The target was a KTSC domain-containing protein from Lactobacillales, possibly a single domain of it, and the binder was a nanobody. The site spanned a helical face, neighboring strands and loops, and the end of the chain. All structures and outcomes here came from prediction, and no binding was measured.

Target sequence: MIYYFHDGIMDKVEYDPSSLDMVITFASGSKIKLLYVLTDTFYQLTNSPNPYDYFETIILEDPRIGRG

Starting nanobody: QVQLQESGGGLVQAGGSLRLSCAASGRVFLIVTSGWFRQAPGKEREFVAAINWFNGATKYVDSVKGRFTISRDNSKNTVYLEMNSLKPEDTAVYYCGATIRAVKDYFSESTVDYWGQGTQVTVSS

Predicted starting complex, target first:
């Protein structure tokens, strides 16, 4: 699954619901790999009115989500 | 584990320029925000500048605004502090710091998870 952002901060998110791996690419060129991400988290991120704020305040603070 | 290595310090005359580097190694994918602090003799360590690795947002202490620029090279996992119009009051040991947690309102010493060893900057009149 792939979603392209248009907010000038985030570029895209790639999510594999079979592996639960998520990769976020930012407009700065930075990438982060996230592990154990549920499909609902992907939909919450992509439907968020402020995707970067959701990433920073929810995803990065979730102890169940690993970083790879 | 993240390791930080500062470089670029030295002696410079007032009005001069220096560029500090902070190279990150190890589990660098954990880093959220990097920044610079400084400690002058007999003073507490103070915040200088910070940059968020994801959204590129920057913050500066008022005394360096317009003179210092913080930047990041994603391909080198390195943060830079370009210091221009240096003054004797900028003399300090400069420390690179990084946090692996979300930075709520500001990048502070208490939020830093990893420190470099420091590099001396001396500005002579």

Numbering runs sequentially along each chain, without an antibody scheme. At the start, the nanobody's CDR1 lay against the target's Leu60, Arg67 and Gly68. CDR2 met Phe26, Ser28, Ser30, Ile32, Tyr52 and Phe55, while CDR3 reached Glu56 and Arg67.

## Step 1: R27S and A102E

Should R27S and A102E be adopted, the target was predicted to be held more weakly. Arg27 in CDR1 had grazed the target's Arg67, and Ala102 in CDR3 had rested on its Glu56. The variant could not be placed reliably. A new carboxylate beside Glu56 may have been repelled, but neither change was tested alone.

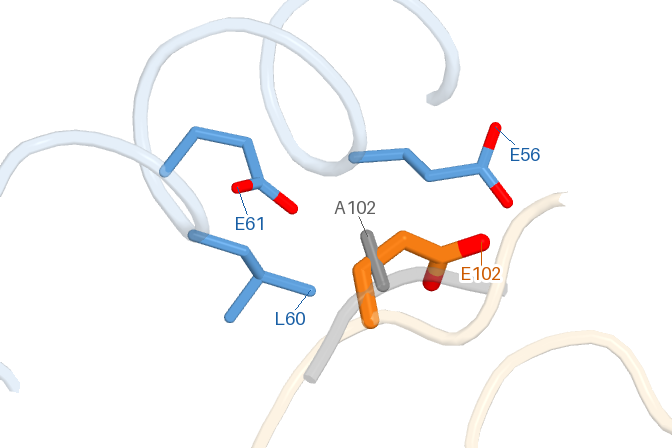
A102E near Glu56, Leu60 and Glu61, with the old side chain gray, the new one orange and target residues blue. These views use one predicted model apiece and draw its polar contacts as dashes; the text goes by what most predictions agree on, which may be fewer bonds.

## Step 2: R27Y

The computed effect of R27Y on binding was roughly neutral, and the running best stayed. Arginine's faint contact with the target's Arg67 may have mattered little, although the tyrosine variant's pose was too uncertain to interpret.

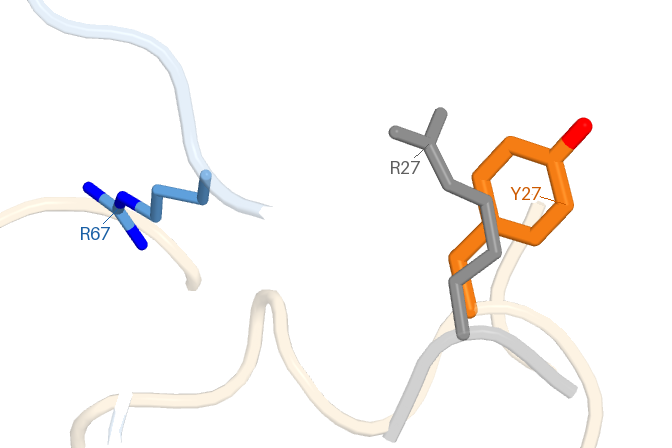
R27Y beside the target's Arg67.

## Step 3: N52M and F54W

N52M with F54W likely disfavored complex formation, by prediction. In CDR2, Asn52 had hydrogen-bonded to the target's Tyr52, and Phe54 had nestled against its Phe26, Ile32 and Phe55. No dependable pose emerged. Losing the polar amide or crowding the hydrophobic patch could each have been responsible.

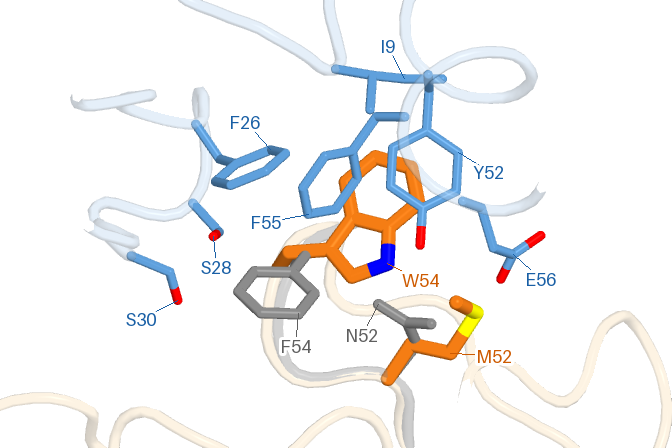
F54W and N52M, laid onto the earlier design's pose, near the target's Phe26, Tyr52 and Phe55.

## Step 4: V103N

With V103N, the target was expected to be held about equally tightly, so the change was not kept. Val103 in CDR3 had no lasting partner, and asparagine only brushed the target's Glu61. Elsewhere, the binder's Phe54 lost its backbone hydrogen bond to Ser28.

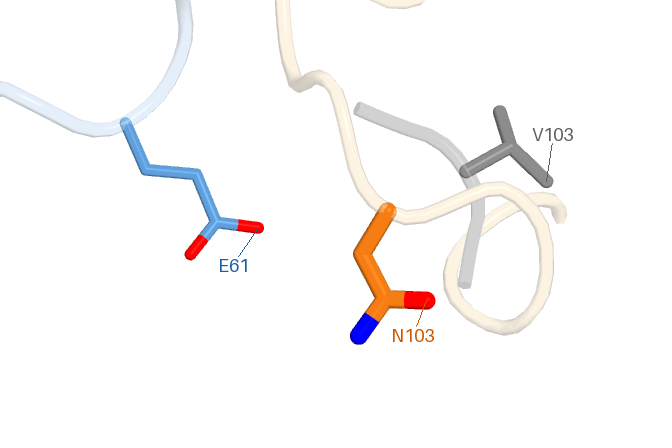
V103N beside the target's Glu61.

## Step 5: G56L

The modelled effect of G56L on binding was favorable, and it became the running best. Gly56 in CDR2 had made no consistent contact, whereas leucine leaned on the target's Ser28. The added side chain probably covered loop surface that glycine could not reach.

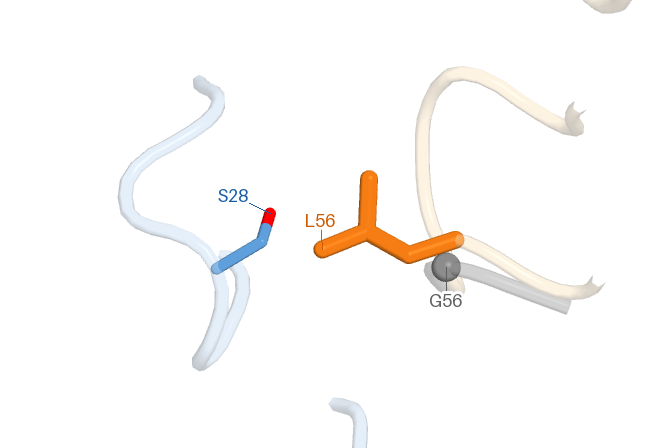
G56L beside the target's Ser28.

## Step 6: N52I

N52I was predicted to disfavor complex formation. Asparagine's hydrogen bond to the target's Tyr52 gave way to glancing contacts with Tyr52 and Glu56, and the binder's Val32 came off Leu60. New contacts from its Phe29 to Arg67 and Lys104 to Glu61 did not compensate, suggesting that position 52 needed its polar group.

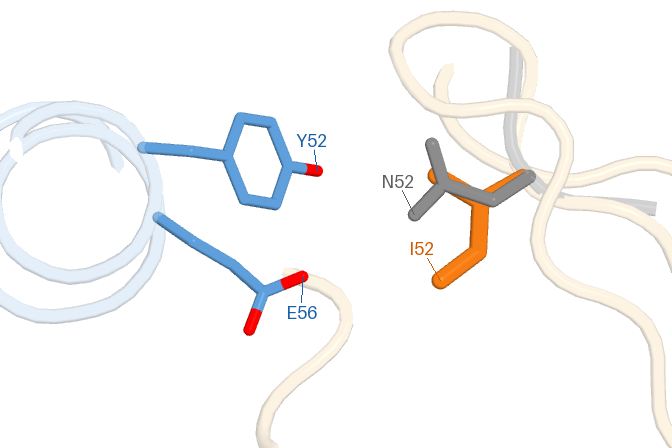
N52I beside the target's Tyr52 and Glu56.

## Step 7: N55F

Should N55F be adopted, the target was expected to be held far more weakly. Asn55 in CDR2 had lain against the target's Tyr52, but the phenylalanine variant found no trustworthy pose. A rigid ring may have been too bulky there.

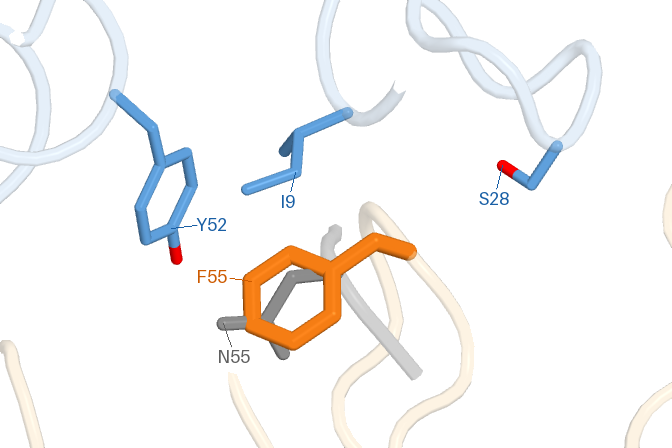
N55F near the target's Ile9, Ser28 and Tyr52.

## Step 8: N55I

The predicted effect of N55I on binding was strongly favorable, and it joined G56L in the running best. Isoleucine pressed on the target's Tyr52 as asparagine had, while the binder's Phe54 lost a contact with that tyrosine. The contacts alone did not explain the gain, but a compact hydrophobic side chain plausibly suited the aromatic ring better than an amide.

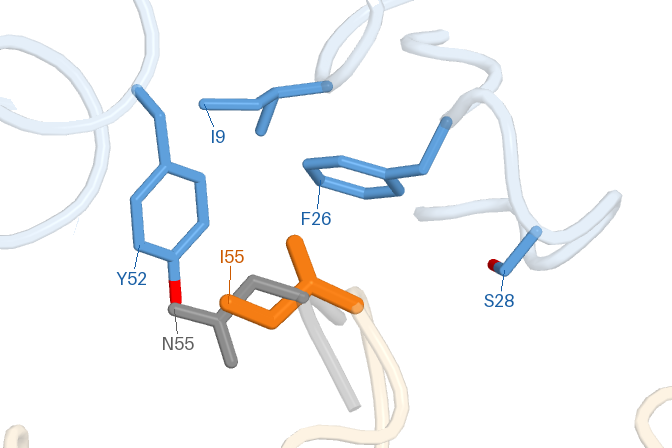
N55I among the target's Ile9, Phe26, Ser28 and Tyr52.

## Step 9: A102P and K104Y

A102P with K104Y favored complex formation in the prediction, and both were carried forward. Where alanine had met only the target's Glu56, proline also reached Leu60 and Glu61. Lys104 had merely skimmed Glu61, but tyrosine lay along Glu56 and Thr57 and hydrogen-bonded to Glu61 and the Glu56 backbone. Proline may have stiffened CDR3 while tyrosine anchored it, though their shares could not be separated here.

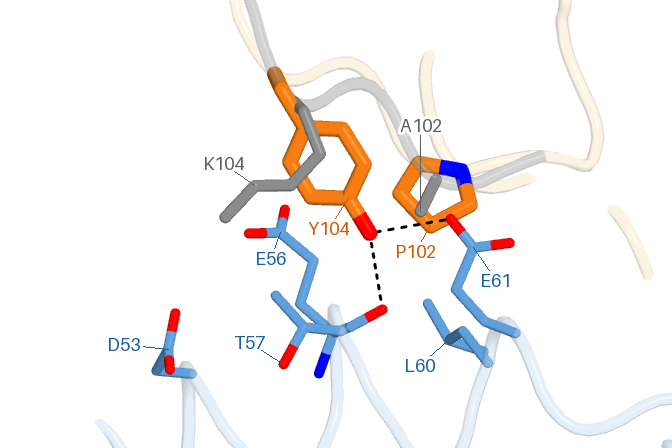
A102P and K104Y against the target's Glu56, Thr57, Leu60 and Glu61.

## Step 10: I55L

With I55L, the target was predicted to be held more weakly. Leucine still touched the target's Tyr52, but the framework residues Arg72 and Asn74 lost their hydrogen bonds to its Ser30. Moving the side chain's branch point may have shifted how the nanobody sat.

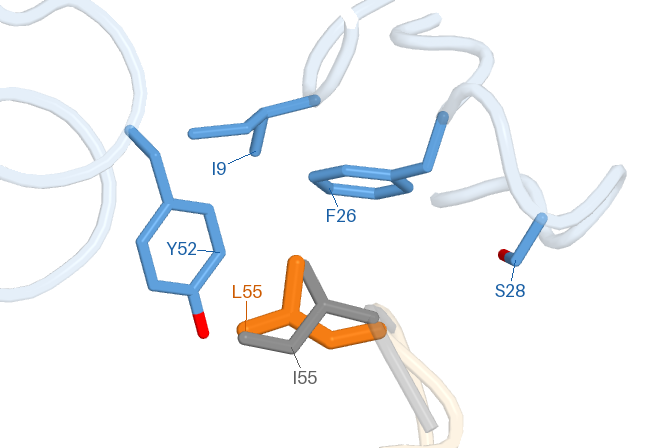
I55L among the target's Ile9, Phe26, Ser28 and Tyr52.

## Step 11: I55S

The computed effect of I55S on binding was strongly detrimental. Serine kept the contact with the target's Tyr52, but being small and polar, it presumably buried much less of the ring than isoleucine.

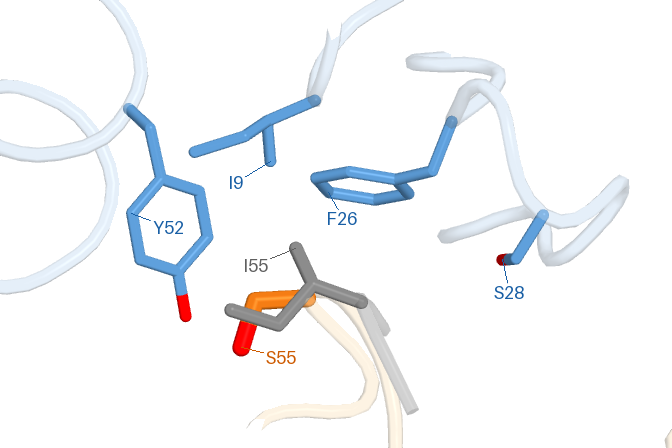
I55S near the target's Ile9, Phe26, Ser28 and Tyr52.

## Step 12: P102G

P102G was expected to disfavor complex formation strongly. Proline's packing on the target's Glu56, Leu60 and Glu61 was replaced by a backbone hydrogen bond to Glu61, and the binder's Tyr104 lost its hydrogen bonds to both glutamates. This suggested that proline both covered the helical face and held the tyrosine in position.

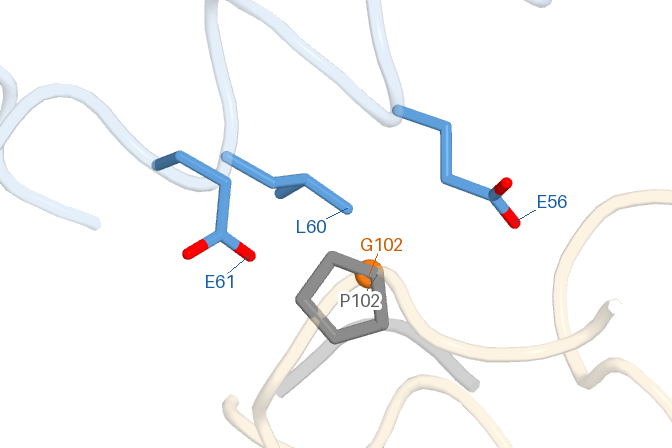
P102G beside the target's Glu56, Leu60 and Glu61.

## Step 13: L30V and F54W

Should L30V and F54W be adopted, the modelled hold on the target would be far weaker. Leu30 in CDR1 had rested on the target's Arg67 and bonded to it through the backbone, while Phe54 had occupied the hydrophobic patch. The new pose was unreliable. Both variants carrying Trp54 fared poorly, hinting at crowding, but tryptophan was never tested alone.

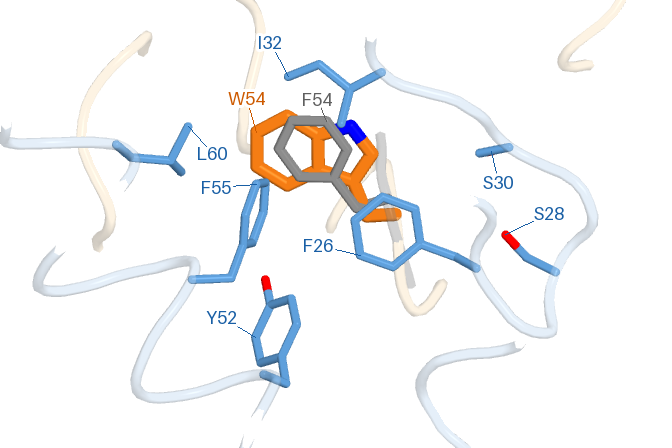
F54W among the target's Phe26, Ile32, Tyr52 and Phe55.

## Step 14: I55L and Y104F

The predicted effect of I55L with Y104F on binding was strongly detrimental. Leu55 stayed on the target's Tyr52, but Phe104 retained none of tyrosine's contacts with Glu56, Thr57 and Glu61. The drop exceeded that of I55L alone, suggesting that the hydroxyl helped secure the ring on this acidic surface.

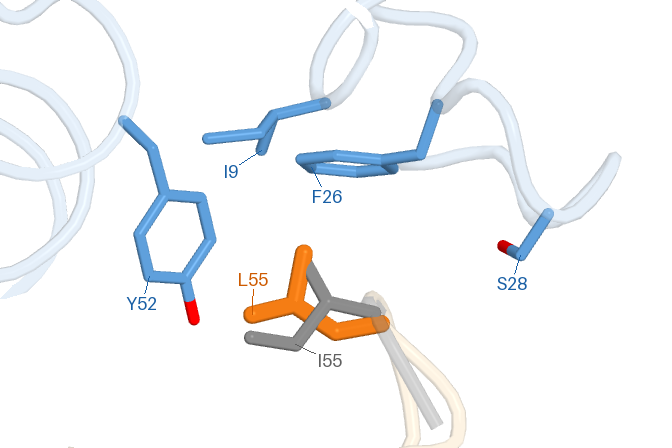
I55L near the target's Ile9, Phe26, Ser28 and Tyr52.

## Step 15: Y104T

Y104T likely disfavored complex formation, according to the prediction. Threonine made no stable contact where tyrosine had engaged the target's Glu56, Thr57 and Glu61, although the binder's Phe54 gained one with Leu60. A hydroxyl on so short a side chain apparently could not span the gap.

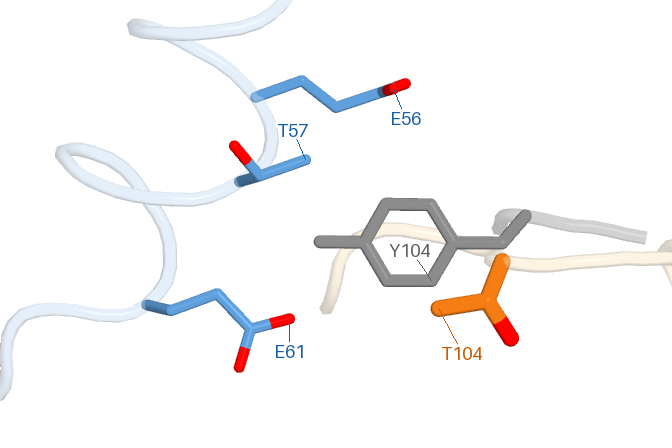
Y104T near the target's Glu56, Thr57 and Glu61.

## Step 16: I55T and Y104H

With I55T and Y104H, the target was expected to be held far more weakly. Thr55 remained on the target's Tyr52, offering isoleucine's branching with less hydrophobic surface. His104 kept the Thr57 contact and the hydrogen bond to Glu61, but both it and Pro102 lost Glu56. Either change could have caused the decline.

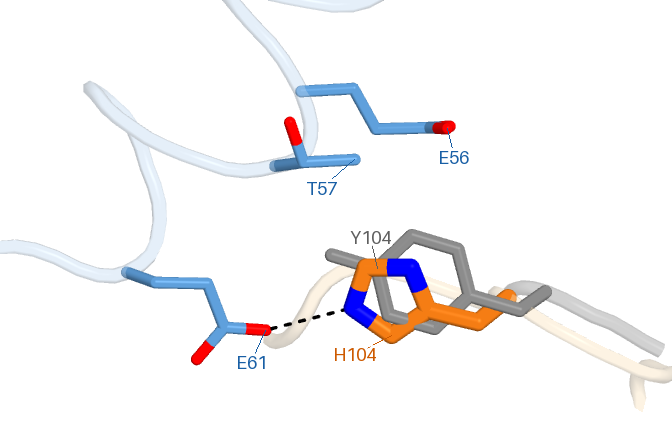
Y104H beside the target's Glu56, Thr57 and Glu61.

## Step 17: L30I

The modelled effect of L30I on binding was about neutral, and leucine was retained. Isoleucine preserved both the packing on the target's Arg67 and the backbone hydrogen bond to it, as might be expected of a similarly sized hydrophobic residue.

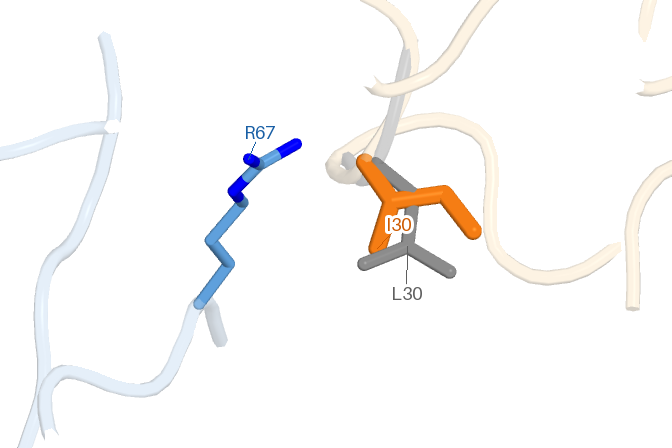
L30I beside the target's Arg67.

## The overall best

The best design came from step 9 and carried N55I, G56L, A102P and K104Y. It was predicted to bind far better than the start, with a confidently modelled interface.

Final nanobody: QVQLQESGGGLVQAGGSLRLSCAASGRVFLIVTSGWFRQAPGKEREFVAAINWFILATKYVDSVKGRFTISRDNSKNTVYLEMNSLKPEDTAVYYCGATIRPVYDYFSESTVDYWGQGTQVTVSS

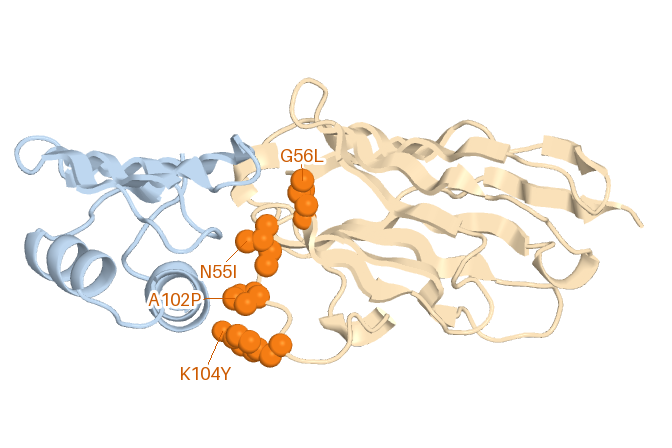
The whole final complex, with the target pale blue, the binder pale orange and side chains that differ from the start as orange spheres.

## What the target wants

In CDR2, the predictions favored polar Asn52 and hydrophobic Ile55 against the target's Tyr52, with Leu56 covering its Ser28. The binder's Phe54 sat on the target's Phe26, Ile32 and Phe55, and Trp53 and the framework's Arg72 and Asn74 hydrogen-bonded to its Ser30.

In CDR3, they favored rigid Pro102 and the long, hydroxyl-tipped Tyr104 against the target's Glu56, Thr57, Leu60 and Glu61. In CDR1, leucine or isoleucine at position 30 served against Arg67, while the single changes at binder positions 27 and 103 made little difference.

The predictions argued against isoleucine at binder position 52, an aromatic, small polar or differently branched residue at 55, glycine at 102, and shortening Tyr104 or removing its hydroxyl. Trp54 and Glu102 also looked unpromising, though both appeared only alongside other changes.